Q: The target is a bAvd-like domain-containing protein from the Parcubacteria group.

Target sequence: MTELKICYLLWHSFLIDLPRLTRYTLGVKIDNLFTELLGITIAAQYTKRTDKLEFLEELNRKFDNLKYFITILWEAKGLSAGKYAQLSQKLTRIGQMLGGWIALLKRNSPN

Starting nanobody, numbered sequentially: QVQLQESGGGLVQAGGSLRLSCAASGNISDFVYIGWYRQAPGKEREFVAAIFRTGFTLYADSVKGRFTISRDNAKNTVYLQMNSLKPEDTAVYYCASGLSDYWGQGTQVTVSS

Structure prediction before any mutation:
């Protein structure tokens, strides 16, 4: 998913500027979640349609965790309001696309 | 750039076991994840299993319970233990680092009935 990759690159540009303590705690946690989401997305691309739903449901669970930890980072003053707003806008779009993909697979399975 | 090399393929009877290796030329812990994929003749490449930097693992439904992916950082190697092999597991198996277009050379696994 191109949108997820763009969001990760934006996040990664912010990660470099995080305070050292926050970078190695919440920063690493968020980065790990992002990279897991990217990897699951790639795995889903190489998975039969009938089997994709399990991967997308795992993706959705990790995505919810990602949003939660990004919000905590902002509340802990690790992100500026502007940086948080940029990430939140992209995360909202990604969440809509993921929900749509899951809904599509559930409607067509097992057709 | 780190290179990946597959090994451990071969011919085995149905019900048998093989262990595939994916050796990295650099520090394997630098990868976002290492994944195994397979491609049978006339079919598209499909996902088999992956292990992430965090230790999280992911399996295709068709191999759950039969295959186990693991990583040995000291040996700079990712393993795919394949048990209870079936003829439909016959394919060339590739390891890849995920986000790049780089693929290993592949290792042939042939499961006879």

A: All structures and effects here are computed, with each outcome drawn from comparing predicted interfaces rather than from measurement.

Q: What do the binder edits Val32Pro in CDR1 and Phe56Met in CDR2 do?

A: They are expected to help, and both enter the working design. Pro32 touches the target's Thr35 as valine does, and Met56 keeps phenylalanine's contacts with the target's Glu36, Ile40 and Lys62. Proline may stiffen the loop and methionine may fit more flexibly, but the unchanged contacts single out neither.

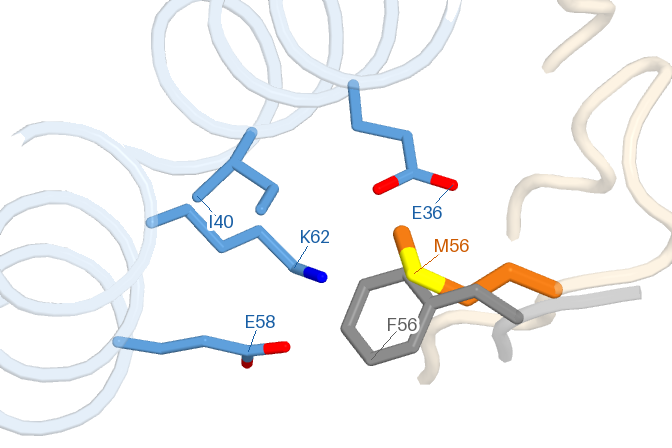
Phe56Met near target Glu36, Ile40, Glu58 and Lys62, with the old side chain gray, the new one orange and target residues blue. In every panel, a dashed line is a polar contact in that particular model; the text counts only contacts that most of the models share.

Q: What about Arg53Asp with Leu58Arg, around CDR2?

A: The pair is expected to hurt badly and is dropped. In the working design, Arg53 forms a salt bridge with the target's Asp31 and a hydrogen bond to its Asn32, while Leu58 rests against its Ile40 and Phe55. The variant cannot be placed reliably, perhaps because an acid would face an acid and a charge would cover a hydrophobic patch.

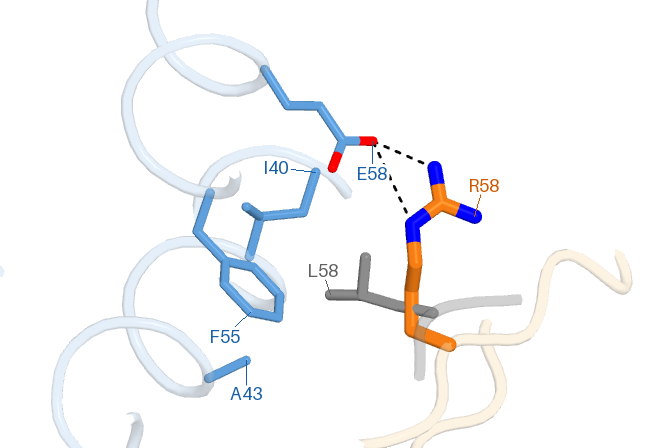
Leu58Arg beside target Ile40, Ala43, Phe55 and Glu58.

Q: And Tyr33Arg, in CDR1?

A: This is expected to hurt greatly, so tyrosine stays. Its ring lies over the target's Gly39 and Ile42, whereas arginine leaves the binding arrangement uncertain. That nonpolar stretch of helix probably offers little to a charged group.

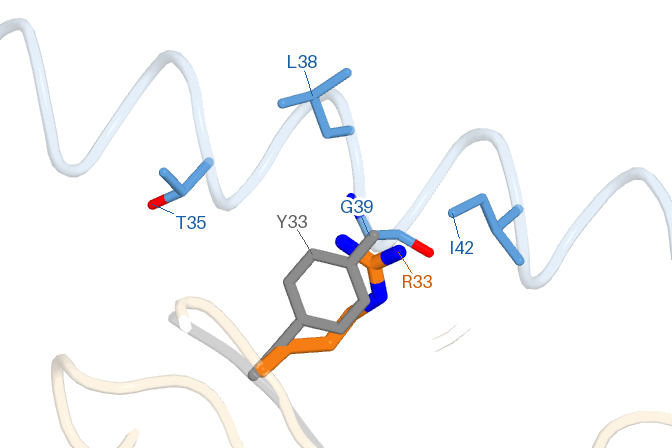
Tyr33Arg laid onto the earlier design's pose, near target Thr35, Leu38, Gly39 and Ile42.

Q: How does Tyr33Met compare?

A: It is expected to make little difference and is not adopted. Methionine keeps the contact with the target's Gly39 but loses Ile42, so a flexible nonpolar chain seems tolerable here.

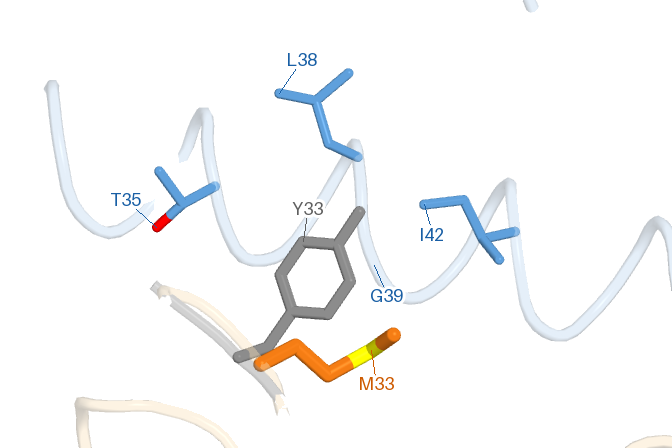
Tyr33Met beside target Thr35, Leu38, Gly39 and Ile42.

Q: What happens with Tyr33Trp?

A: Tryptophan is expected to help, and it joins the working design. It retains the target's Gly39 and Ile42 and also reaches Thr35 and Leu38. Glycine has no side chain, which likely leaves a shallow hollow on the helix that a broad ring can cover.

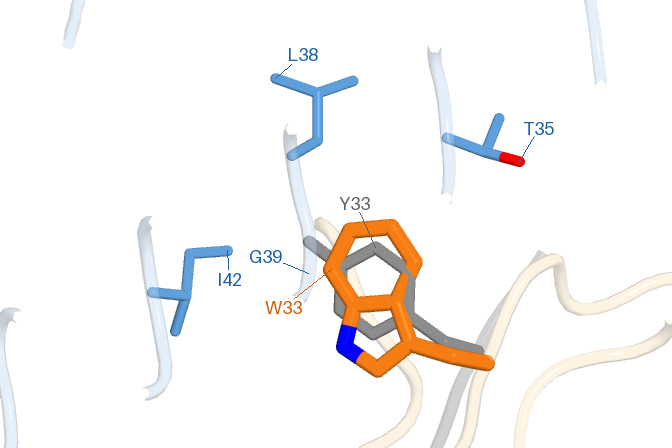
Tyr33Trp beside target Thr35, Leu38, Gly39 and Ile42.

Q: The next round combines Trp33Gln and Met56Tyr. What follows?

A: Together they are expected to hurt, and neither is kept. Gln33 only grazes the target's Gly39 and Ile42, giving up Thr35 and Leu38. Tyr56 keeps the target's Glu36 and Lys62 and gains a hydrogen bond to its Glu58, but loses Ile40. The new bond apparently cannot repay the lost nonpolar contact.

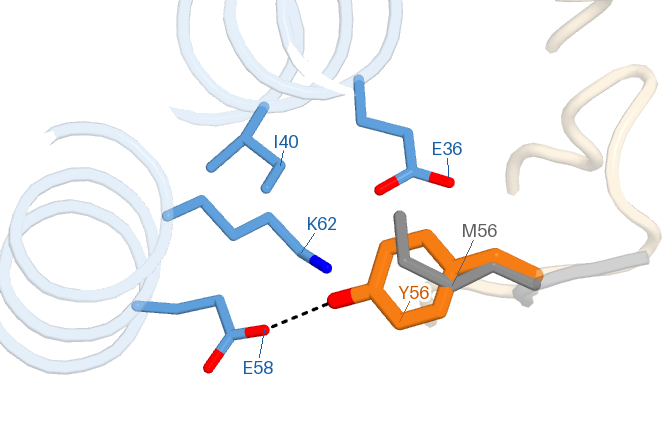
Met56Tyr beside target Glu36, Ile40, Glu58 and Lys62.

Q: What does Arg53Phe do alone?

A: It is expected to hurt severely, and arginine remains. The salt bridge to the target's Asp31 and the hydrogen bond to its Asn32 disappear, and the ring merely brushes Asn32. With nothing else edited, this suggests that arginine's charge and hydrogen bonding matter in a way bulk cannot replace.

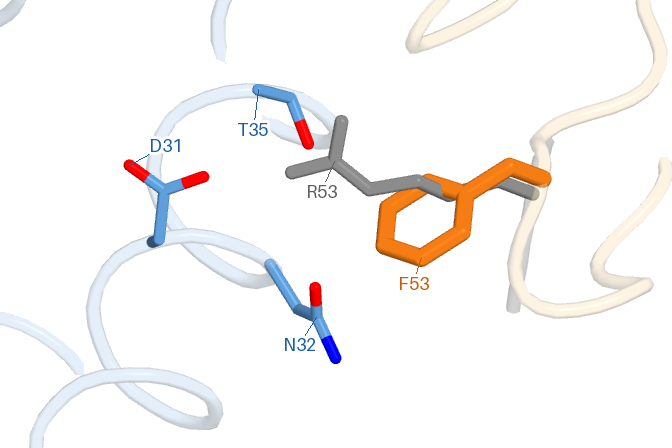
Arg53Phe near target Asp31, Asn32 and Thr35.

Q: And Phe52Leu with Arg53Ile, both in CDR2?

A: These are expected to hurt a great deal and are discarded. The working design's Phe52 covers the target's Glu36 and Gly39, but the variant has no dependable placement. Isoleucine cannot form the salt bridge to Asp31, which may be explanation enough, so leucine's own effect is unknown.

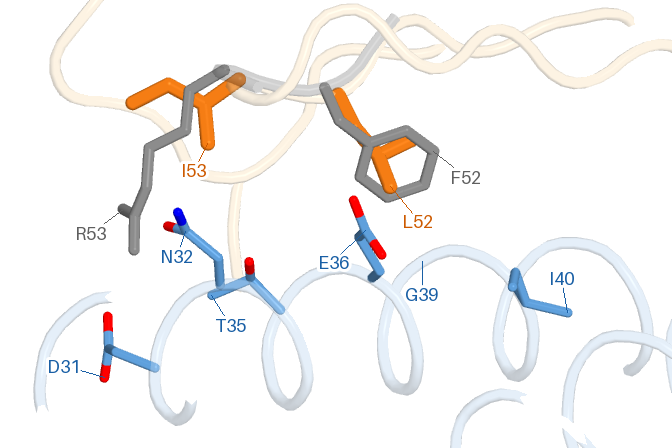
Phe52Leu and Arg53Ile near target Asp31, Asn32, Glu36 and Gly39.

Q: How about Pro32Leu with Arg53Glu?

A: The combination is expected to hurt heavily and is set aside. Its position on the target is uncertain, so nothing shows whether leucine keeps proline's contact with Thr35. Glutamate would bring a negative charge toward the target's Asp31, plausibly turning attraction into repulsion.

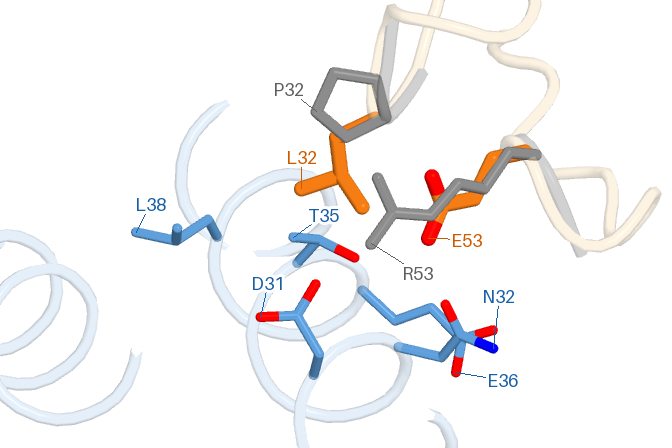
Pro32Leu and Arg53Glu laid onto the earlier design's pose, near target Asp31, Asn32 and Thr35.

Q: What comes of Leu58Tyr with Leu99Ile in CDR3?

A: They are expected to hurt sharply, so both leucines stay. Tyr58 keeps the target's Ile40 and hydrogen-bonds to its Glu58, but loses Phe55. Ile99 reaches the target's Lys5 and Ile42, where Leu99 makes no consistent contact. Meanwhile, the binder's Met56 loses Ile40 and Lys62, hinting that the larger tyrosine crowds its neighbor, though neither edit is isolated.

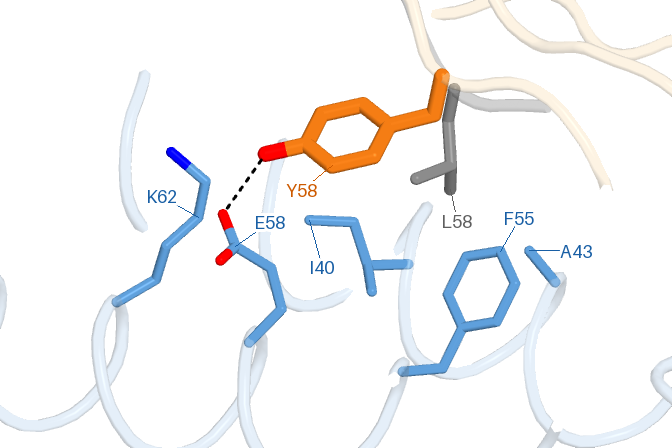
Leu58Tyr beside target Ile40, Phe55, Glu58 and Lys62.

Q: What about Phe52Gly with Arg53Asn?

A: This pair is expected to hurt badly and is not carried forward. No trustworthy arrangement emerges. Glycine removes the ring over the target's Glu36 and Gly39, and asparagine is short and uncharged, probably a poor substitute opposite Asp31.

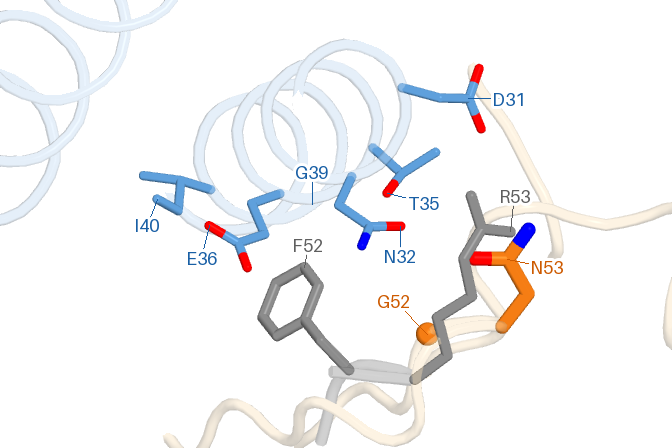
Phe52Gly and Arg53Asn near target Asp31, Asn32, Glu36 and Gly39.

Q: And Arg53Asp paired with Leu99Ile?

A: They are expected to hurt greatly, leaving the working design unchanged. Asp53 makes no lasting contact in place of arginine's bonds to the target's Asp31 and Asn32. Ile99 again meets the target's Lys5 and Ile42, but any benefit is seemingly outweighed by the lost salt bridge.

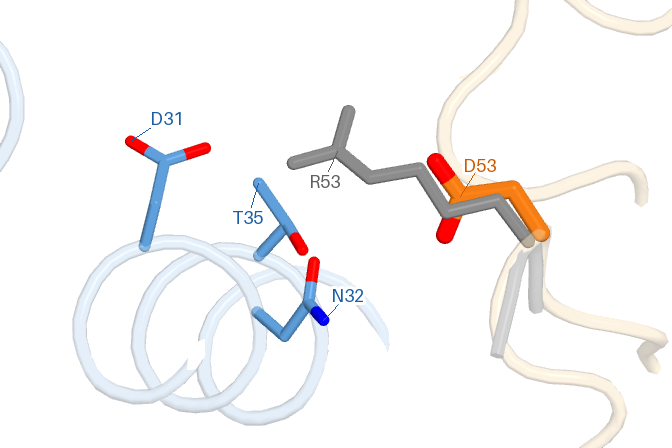
Arg53Asp near target Asp31, Asn32 and Thr35.

Q: What do Trp33Phe and the CDR2 edit Thr54Ser do?

A: They are expected to help, and the working design takes both. Phe33 covers the target's Thr35, Leu38, Gly39 and Ile42, as tryptophan does, with a smaller ring. Ser54 preserves threonine's hydrogen bond to the target's Glu36 but no longer touches Asn32. Trimming bulk might ease the fit, although the contacts do not explain the gain or show which edit supplies it.

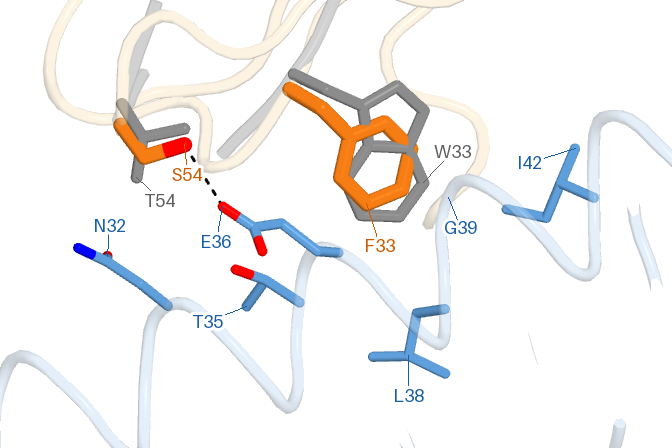
Trp33Phe and Thr54Ser near target Asn32, Thr35, Glu36, Leu38, Gly39 and Ile42.

Q: What if Phe33Leu comes with Leu58Phe?

A: The swap is expected to hurt severely and is rejected. The variant has no reliable position on the target, although both residues remain hydrophobic. Leucine may cover the area around the target's Gly39 poorly, or a ring at binder position 58 may be too bulky beside the target's Ile40 and Phe55.

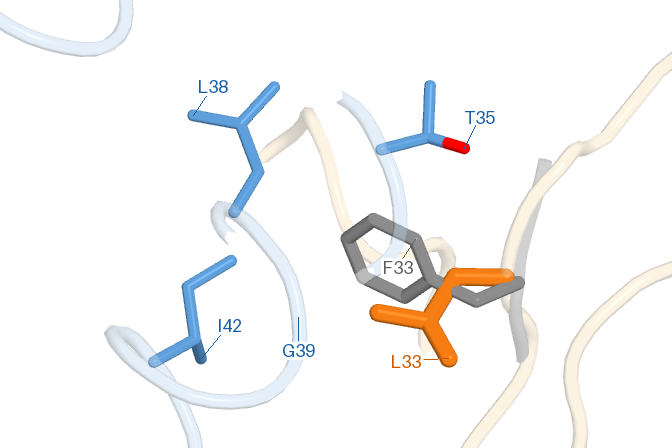
Phe33Leu laid onto the earlier design's pose, near target Thr35, Leu38, Gly39 and Ile42.

Q: How do Pro32Glu and Arg53Lys fare?

A: Both are left out, as the pair is expected to hurt. Glu32 still touches the target's Thr35, but the binder's Phe33 no longer does. Lys53 stays positive yet fails to hold the target's Asp31, suggesting that arginine's reach and forked tip matter alongside its charge.

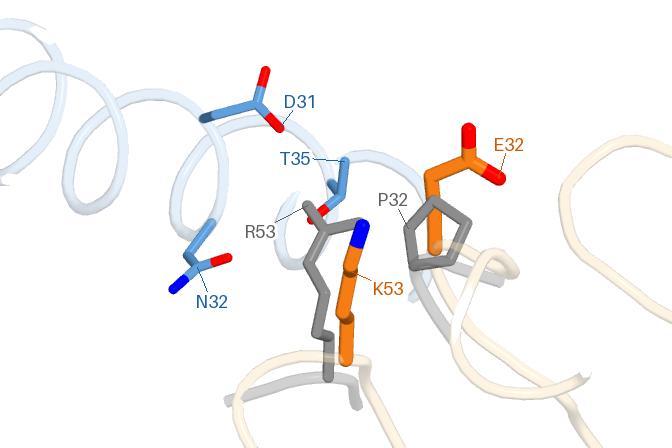
Pro32Glu and Arg53Lys near target Asp31, Asn32 and Thr35.

Q: And Pro32Ile with Met56Phe?

A: These are expected to hurt, so proline and methionine remain. Ile32 keeps the target's Thr35, and Phe56 keeps its Glu36, Ile40 and Lys62, but the binder's Phe33 loses Thr35 and Leu38. Proline may help position the neighboring ring, though the edit at 56 could also contribute.

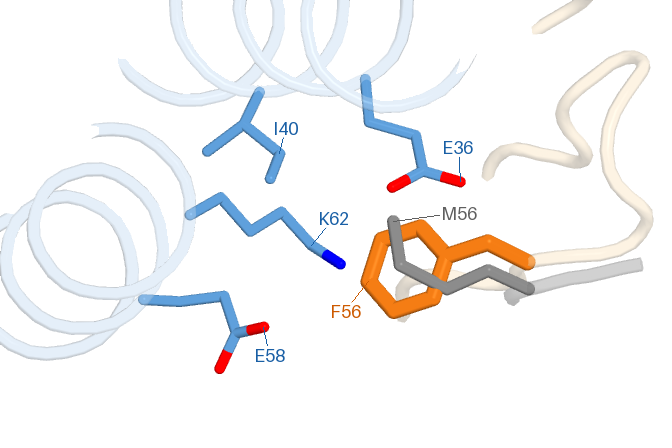
Met56Phe beside target Glu36, Ile40, Glu58 and Lys62.

Q: Which design comes out best overall?

A: The working design with Val32Pro, Tyr33Phe, Thr54Ser and Phe56Met. Its predicted interface is confident and far better than that of the starting nanobody.

Final sequence: QVQLQESGGGLVQAGGSLRLSCAASGNISDFPFIGWYRQAPGKEREFVAAIFRSGMTLYADSVKGRFTISRDNAKNTVYLQMNSLKPEDTAVYYCASGLSDYWGQGTQVTVSS

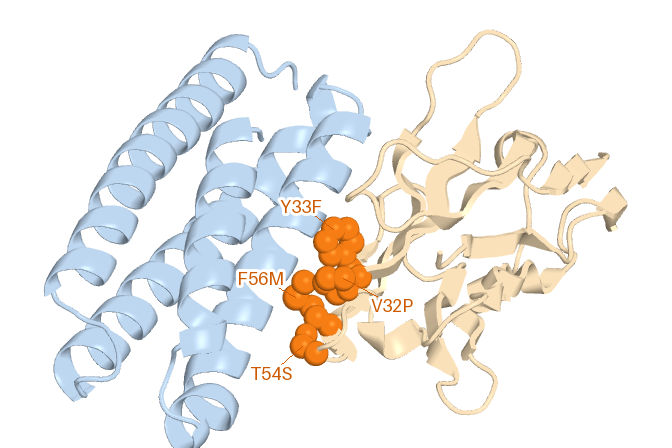
The whole final complex, with the target pale blue, the binder pale orange and side chains that differ from the start as orange spheres.

Q: What does this target want from a binder?

A: The predictions favor arginine at binder position 53, paired with the target's Asp31, and phenylalanine or tryptophan at 33, covering the target's Thr35, Leu38, Gly39 and Ile42. The best model also has proline at 32, a ring at 52 over Gly39 and a small hydroxyl side chain at 54 bonded to Glu36. Methionine at 56 and leucine at 58 supply nonpolar contact with the target's Ile40. These latter preferences are less certain because they come from paired edits.

The unedited framework contributes too. The binder's Tyr37, Arg45, Phe47 and Trp103 gather around the target's Tyr46, with Phe47 adding a backbone hydrogen bond. The binder's Lys64 pairs with the target's Glu54, while its Asp61 sits near the like-charged Asp51 and Glu54, a possible repulsion left untested.

The predictions argue against replacing Arg53 or putting arginine at 33 and, more tentatively, against bulky or charged residues at 58 and trading nonpolar contact for a hydrogen bond to the target's Glu58.